# A nanobody against RecX

The target was the regulatory protein RecX from Desulfobotulus, or possibly one domain of it.

Target sequence: MSEDLSASQKNALAMALAMLSRRSLSRMELHRRLLKKGVGEKDADSVLTICMERGYIDENERAFQIVQSALRSGYGPRRIHADLRKGGIPDDLGERMLEESLKESGENILTRTALRKLSTIHENNPLKRKAKLYRFLISRGFPSPDILDFIQTLD

Starting nanobody, numbered sequentially: QVQLQESGGGLVQAGGSLRLSCAASGYSFTIYLMGWYRQAPGKEREFVAAIDSDGTAGYADSVKGRFTISRDNAKNTVYLQMNSLKPEDTAVYYCAAHRLLRGRTSYWGQGTQVTVSS

Computed backbone of the complex, before any changes:
């Protein structure tokens, strides 16, 4: 920083560092949290710039964490894209991170999620069982064509 | 291409056990969802059990607690341990391999007969 920080900027930076020490945040997440704490927009913008310049914000790491958390919980691409957007991750970064994570896993997340759910469904009627599984997988953000491909393996 | 060969079928008394095997050849076994299915005379084929590459298993309600699916990736083989067999388990049992990456490709075995006498 080429100029001295004001007292209000120093206080805002201290808040930002405390937030970042607890968890990774995107630029958008940090900015929003500073505003909610009553930091003025000018000070929030200045502190965000400082945090970016000093490397305290790593959006690649944040995107990775969002994707990995969703995959562990058995969520599909549509839900993960929504989570990435909600987390303030740029679309191009989010798409690259998701693509790389799915290639690295080498596993079919839909299949694993579906088999785990199937063992908890208490329904003797095969058609009703498939309908319950379909609704569940849709709610998890999996594409309908992929769900239907899996459901056909139950025939 | 994937070729599947079932074995271990036969005649067994009610309450008995059988273990079916399905040997796979001609591919990387670990990329497939493996499944067991059965078809009784005059009925449609029905799902019995499936297992993915890391061992996560799912079952039809009619066989939960009695049947166990497993896989041995080193031997390219999937098994179905069938305990507490009932006459209604009588069917031809088929093994299938499904690849669900970028659509669905499925390969089927020829089947093995299981007959459970009362």
């Amino acid at each position: 920083m080429s100029e001295d920080l004001s007292a209000s900027q120093k206080n805002a930076l201290a808040m930002a560092l405390a937030m970042l020490s607890r968890r990774s945040l995107s630029r958008m997440e940090l900015h929003r949290r500073l505003l909610k704490k009553g930091v003025g927009e000018k000070d929030a913008d200045s502190v965000l710039t400082i945090c970016m310049e000093r490397g305290y914000i790593d959006e690649n790491e944040r995107a990775f964490q969002i994707v990995q958390s969703a995959l562990r919980s058995g969520y599909g691409p549509r839900r993960i894209h929504a989570d990435l957007r909600k987390g303030g991750i740029p679309d191009d970064l989010g798409e690259r991170m998701l693509e790389e994570s799915l290639k690295e896993s080498g596993e079919n997340i839909l299949t694993r999620t579906a088999l785990r759910k199937l063992s908890t469904i208490h329904e003797n009627n095969p058609l009703k069982r498939k309908a319950k599984l379909y609704r569940f997988l849709i709610s998890r953000g999996f594409p309908s064509p992929d769900i239907l491909d899996f459901i056909q393996t139950l025939d | 291409q994937v070729q599947l060969q079932e074995s271990g079928g036969g005649l067994v008394q009610a309450g008995g056990s059988l273990r079916l095997s399905c040997a796979a050849s001609g591919y990387s076994f670990t990329i497939y969802l493996m499944g067991w299915y059965r078809q009784a005379p005059g009925k449609e084929r029905e799902f019995v059990a499936a297992i993915d590459s890391d061992g996560t298993a799912g079952y039809a309600d009619s066989v939960k607690g009695r049947f166990t699916i497993s896989r041995d990736n080193a031997k390219n083989t999937v098994y179905l341990q069938m305990n507490s067999l009932k006459p209604e388990d009588t069917a031809v049992y088929y093994c299938a391999a499904h690849r669900l990456l970028r659509g669905r490709t499925s390969y089927w075995g020829q089947g093995t007969q299981v007959t459970v006498s009362s």

All structures and binding effects described here were computed rather than measured.

## The CDR2 and CDR3 loops

We begin with I51F and Y59V, both in the nanobody's CDR2. The starting design had no reliable pose on RecX, so neither old residue had a known partner. All told, this mutant was predicted to bind more weakly. Its pose was also uncertain, leaving no contacts to explain why.

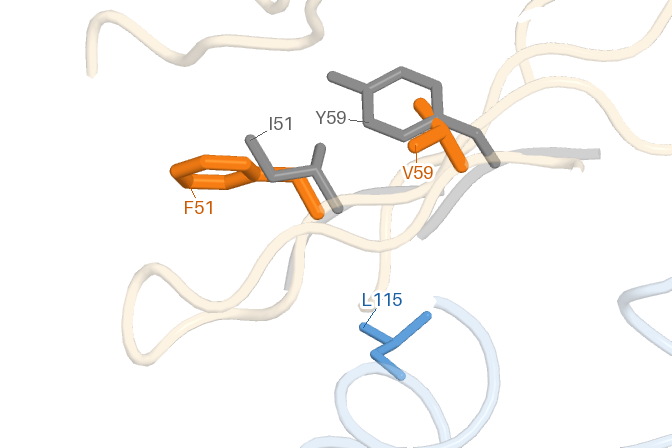
I51F and Y59V with target Leu115, showing old side chains in gray, new ones in orange and target residues in blue. The close-ups each come from a single predicted structure, whose polar contacts are dashed; the text goes by what most predictions agree on, which may be fewer bonds.

The next mutant, again made from the start, combined D52K and D54L in CDR2 with L101T in CDR3. Should these be adopted, the prediction ran, the target would be held more weakly. The loss of two acids and gain of a lysine made CDR2 more positive, but without a settled pose we could not tie that to the result.

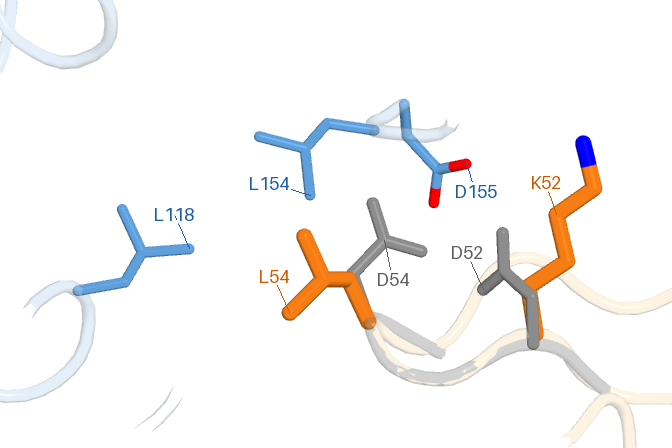
D54L and D52K with target Leu118, Leu154 and Asp155, the old binder laid onto the new pose.

G58W and G103P replaced a flexible glycine in each of those loops, neither with a known partner. With both present, the binder's hold was expected to loosen. Tryptophan adds bulk and proline restricts the backbone, though the model was too uncertain to implicate either.

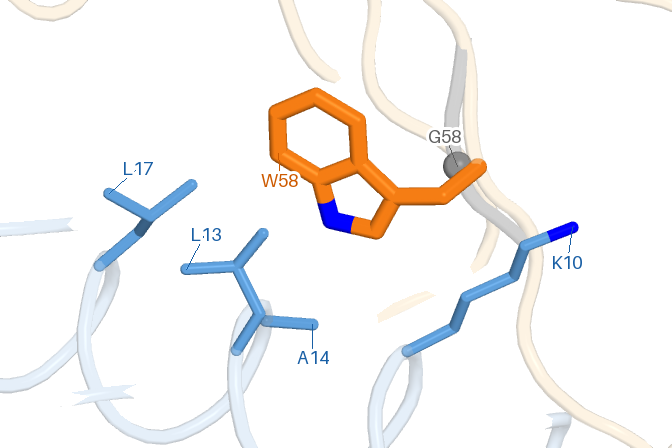
G58W with target Lys10, Leu13, Ala14 and Leu17, the old binder laid onto the new pose.

I51T and G103N brought small polar side chains to two of the same positions. When they were modeled, the complex was about as stable as the starting one. It still lacked a dependable pose, so the start remained the running best.

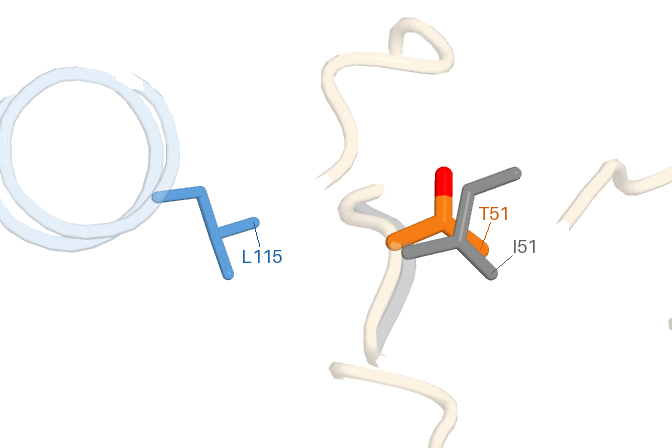
I51T with target Leu115.

Then came T56S and G58D, trimming a methyl group from CDR2 and adding a negative charge nearby. The computed verdict was that this was probably a worse binder. No trustworthy contacts emerged to account for it.

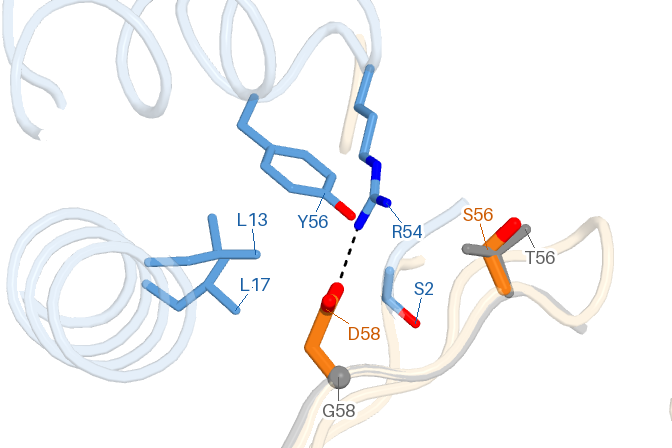
G58D and T56S with target Ser2, Leu13, Leu17, Arg54 and Tyr56, the old binder laid onto the new pose.

T56L and L100F placed larger hydrophobic side chains in CDR2 and CDR3. On balance, the mutant was predicted to bind more weakly than the start. Its placement stayed unresolved, and nothing so far had been carried forward.

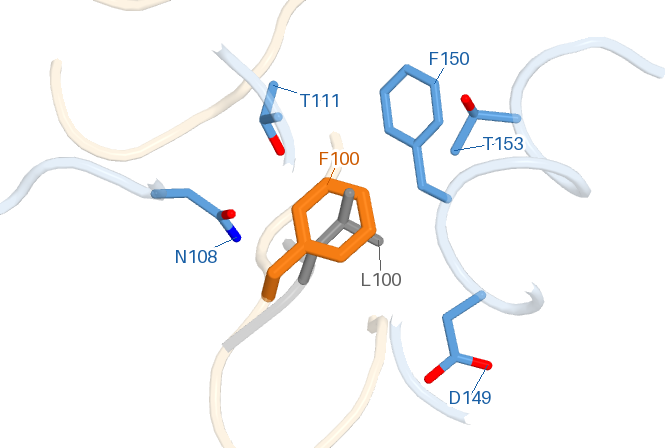
L100F with target Asn108, Thr111, Asp149, Phe150 and Thr153.

## Around binder position 52

The following mutant paired S28G in CDR1 with D52N in CDR2, where the old residues likewise had no assignable contacts. With these adopted, the target was predicted to be held far more tightly, and this became the running best.

Now there was a pose to read. Binder Asn52 hydrogen-bonded to target Asn108 and rested against target Thr111, while binder Gly28 made no consistent contact. Asparagine is about the size of aspartate, but it is uncharged and can donate hydrogen bonds, which may suit a close approach to this helix. Glycine could also have helped by reshaping CDR1, so the credit belonged to the pair.

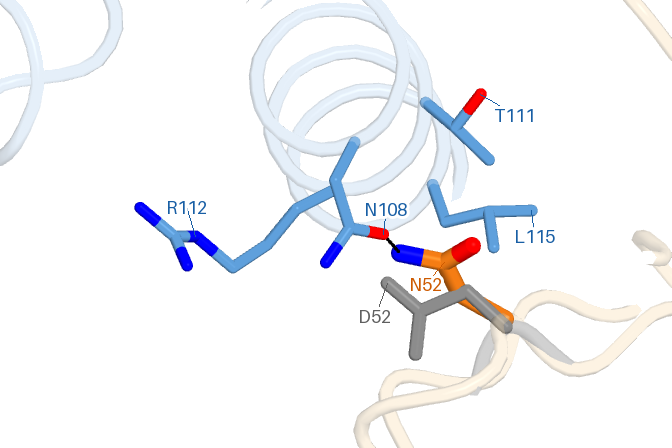
D52N with target Asn108, Thr111, Arg112 and Leu115.

N52H then replaced that asparagine, alongside T56I at a binder threonine that lay against target Arg112. Provided both were present, the modeled hold loosened.

Binder His52 kept a hydrogen bond to target Asn108 and packed against Asn108, Thr111 and Arg112, while binder Ile56 reached target Arg112 and Arg116. Elsewhere, however, binder Ser53 lost its hydrogen bond to target Asn108, and binder Asp61 lost one to the backbone of target Glu123. The larger side chains may have nudged the loop out of place.

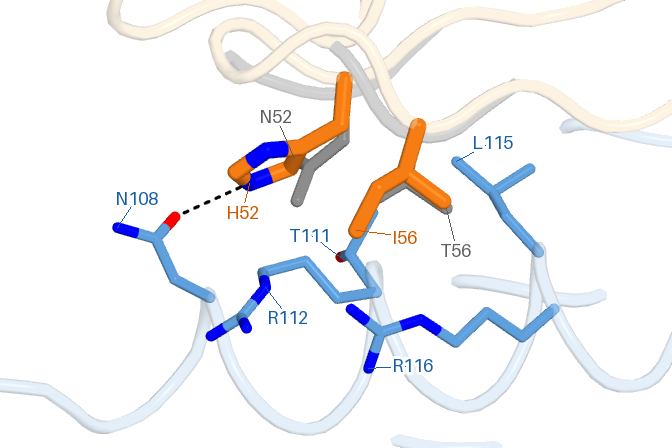
N52H and T56I with target Asn108, Thr111, Arg112, Leu115 and Arg116.

## Binder positions 33 and 100

L33Y and L100H changed two binder leucines. Leu33, in CDR1, had packed against target Thr111, Phe150 and Thr153, and Leu100, in CDR3, against target Glu107, Asp149 and Phe150. When the pair was modeled, the complex was strongly destabilized.

Tyr33 kept its partners and added a hydrogen bond to target Thr153. His100 contacted target Glu107 and Leu110, bonding to Glu107 through its backbone, but left Asp149 and Phe150. Losing a nonpolar contact with that phenylalanine may have been costly, although crowding by the tyrosine could not be excluded.

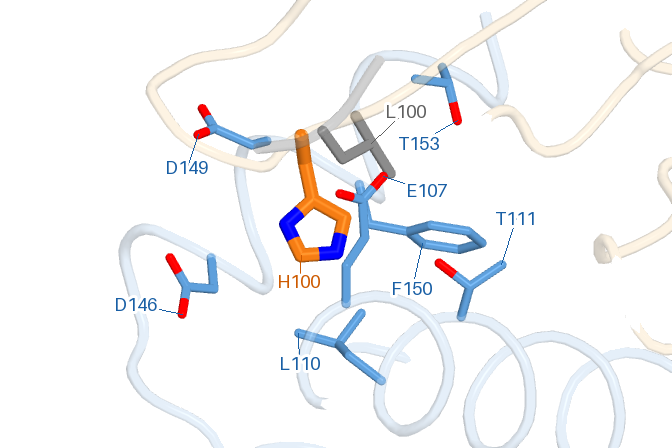
L100H with target Glu107, Leu110, Thr111, Asp146, Asp149, Phe150 and Thr153.

L100H appeared again with L101R and G103K. Beside the well-packed Leu100, binder Leu101 had only grazed target Glu107, and binder Gly103 had only grazed target Asp149. The calculations marked this as probably a far worse binder.

The pose itself became unreliable. Positive charges near target acids might look attractive, but here they came with the loss of two leucines and a flexible glycine, which may have unsettled CDR3.

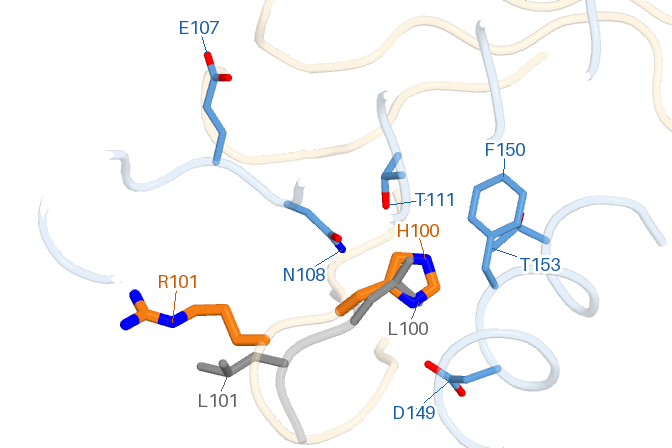
L100H and L101R with target Glu107, Asn108, Thr111, Asp149, Phe150 and Thr153.

L33I, A50V and L100I swapped the leucines at 33 and 100 for their isomer and enlarged binder Ala50, which had just brushed target Leu115. Taken together, they were predicted to make binding much weaker.

Val50 packed against target Leu115, and Ile100 kept the leucine's partners while adding target Leu110 and a backbone hydrogen bond to Glu107. But Ile33 touched only target Thr111, losing Phe150 and Thr153. Binder Arg104 gained a backbone bond to target Asp149, whereas binder Phe47, Asp61 and Lys64 lost contacts with target Leu118, Glu123 and Ile121, respectively. All three new residues branch close to the backbone, so the likely problem was shape.

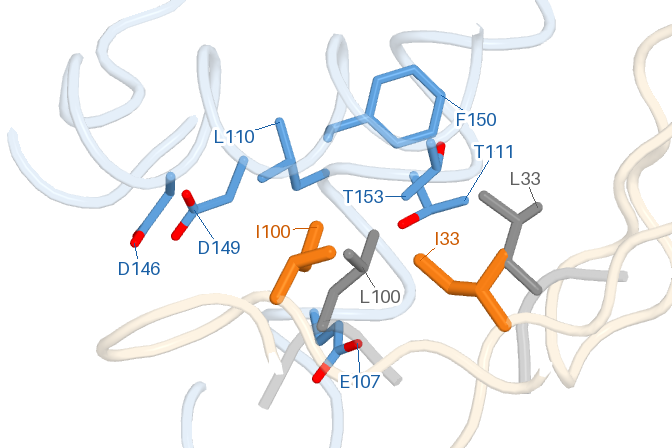
L100I and L33I with target Glu107, Leu110, Thr111, Asp146, Asp149, Phe150 and Thr153.

## Along CDR2 and the flank of CDR3

D54E and A57T were made in CDR2, still on the S28G and D52N background. Binder Asp54 had formed a salt bridge with target Arg112, and the backbone of binder Ala57 had hydrogen-bonded to target Ser119. Should both be adopted, the model said, the target would be held more tightly. This became the running best.

Glu54 kept the salt bridge and also packed against target Asn108, while Thr57 lost the backbone bond and only skimmed target Leu115 and Ser119. Binder Asn52 exchanged packing on target Thr111 for a hydrogen bond to it and reached Leu115. Binder Arg99 gained a salt bridge with target Glu107, though binder Leu33 slipped off target Thr111. Glutamate's extra reach may have let the loop settle better, but neither substitution was tested alone.

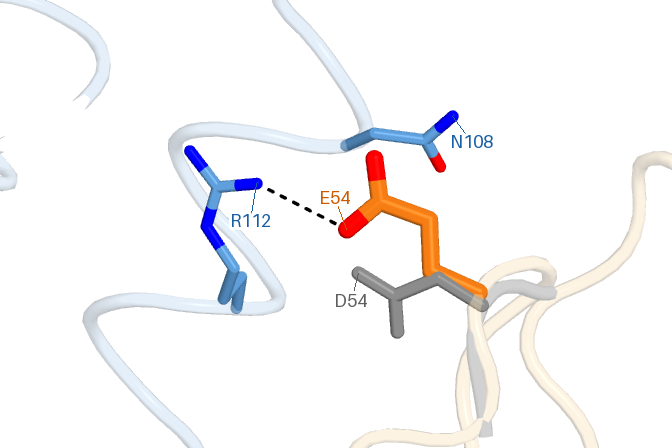
D54E with target Asn108 and Arg112.

S53G removed a CDR2 side chain from a residue that hydrogen-bonded to target Asn108, and T105V changed a CDR3 residue with no lasting target contact. With both in place, the predicted hold stayed about the same, and the running best stood.

Gly53 bonded to target Asn108 through its backbone, suggesting that the serine hydroxyl was dispensable, and Val105 remained out of contact. Binder Leu33 regained target Thr111, while binder Phe47 and Asn52 lost their packing on target Leu118 and Leu115, respectively.

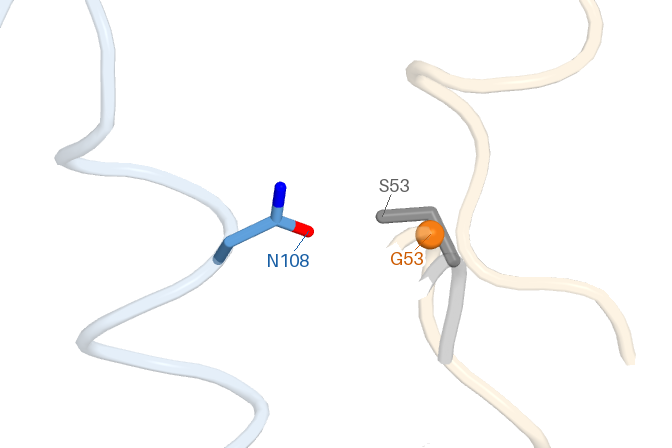
S53G with target Asn108.

L100F and R104D both lay in CDR3. Binder Leu100 had packed against target Glu107, Asp149 and Phe150, with a backbone bond to Glu107. Binder Arg104 had lain along target Asp149 and Gln152, hydrogen-bonding to the latter. Once the substitutions were modeled, the complex was destabilized.

Phe100 packed against target Leu110, Thr111, Asp149 and Phe150 but gave up Glu107. Asp104 lost the arginine's contacts and brought a negative charge close to target Asp149. That repulsion plausibly contributed, and new packing by binder Leu33 and Leu101 apparently did not compensate.

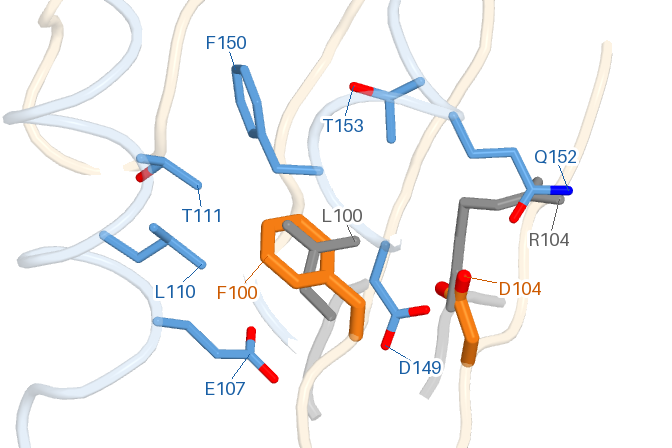
L100F and R104D with target Glu107, Leu110, Thr111, Asp149, Phe150, Gln152 and Thr153.

Y32F in CDR1 was combined with S53G and G58I in CDR2. Binder Tyr32 had made no stable contact, Ser53 had bonded to target Asn108, and Gly58 had only lightly touched target Leu115 and Ser119. The prediction was that this was probably a better binder, and it became the running best.

Ile58 packed against target Leu115, Leu118 and Ser119. Gly53 again used its backbone to bond to target Asn108, and Phe32 stayed out of contact. Binder Thr30 gained a backbone bond to target Asn108, and binder Leu33 regained target Thr111. Binder Leu100 traded packing on target Glu107 for Leu110, and binder Phe47 left target Leu118.

Covering two target leucines with an aliphatic side chain was the likeliest source of the gain, though no mutant isolated it. Tryptophan and aspartate at position 58 had appeared only in poorer mutants without a reliable pose, so they offered little comparison.

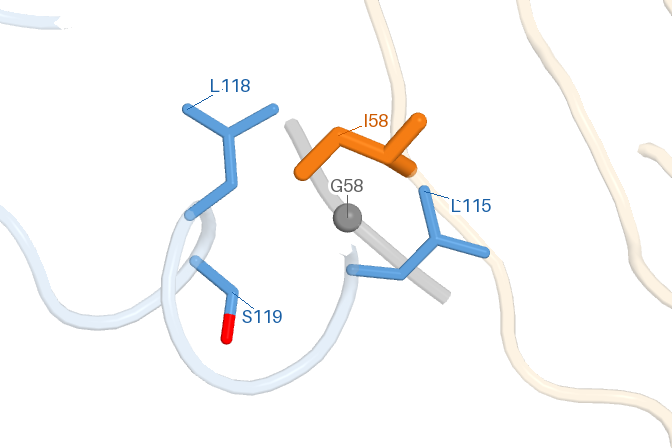
G58I with target Leu115, Leu118 and Ser119.

## What RecX wants from a binder

That mutant was the overall best, carrying S28G, Y32F, D52N, S53G, D54E, A57T and G58I. It was predicted to bind far better than the start, with a confidently modeled interface.

Final nanobody: QVQLQESGGGLVQAGGSLRLSCAASGYGFTIFLMGWYRQAPGKEREFVAAINGEGTTIYADSVKGRFTISRDNAKNTVYLQMNSLKPEDTAVYYCAAHRLLRGRTSYWGQGTQVTVSS

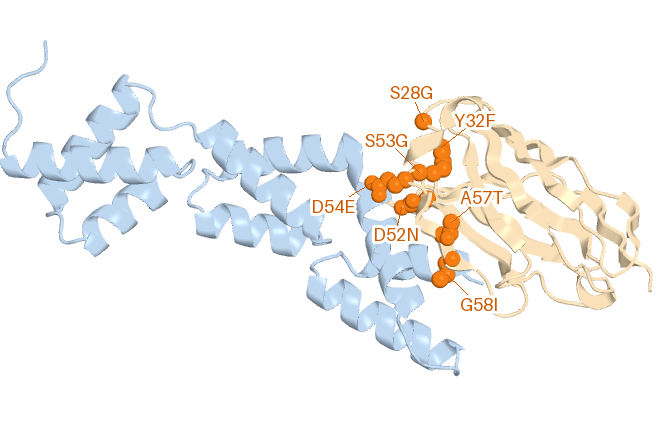
The whole final complex, with the target in pale blue, the binder in pale orange and the side chains that differ from the start as orange spheres.

Along the target helix from Glu107 to Ser119, the predictions favored a compact, neutral hydrogen-bonding residue at binder position 52, with asparagine engaging target Asn108 and Thr111. They favored glutamate at binder 54, facing target Arg112, and an aliphatic side chain at binder 58, covering target Leu115 and Leu118. Binder 53 could be serine or glycine.

Around target Phe150, they favored keeping leucine at binder positions 33 and 100, with binder Tyr37, Phe47 and His98 covering target Thr153 and Leu154. Binder Leu101 packed against target Gly106, Glu107 and Asp146, and binder Arg104 suited target Asp149 and Gln152. Salt bridges from binder Asp61 to target Arg129, and from binder Arg102 to target Glu99, completed the edges.

The changes to avoid, each judged only in combination with others, were an acid beside target Asp149, histidine or lysine at binder 52, and rings or early branching in place of binder Leu33 and Leu100. Extra contacts at one residue often came with losses elsewhere, so the predictions favored side chains that fitted the whole interface.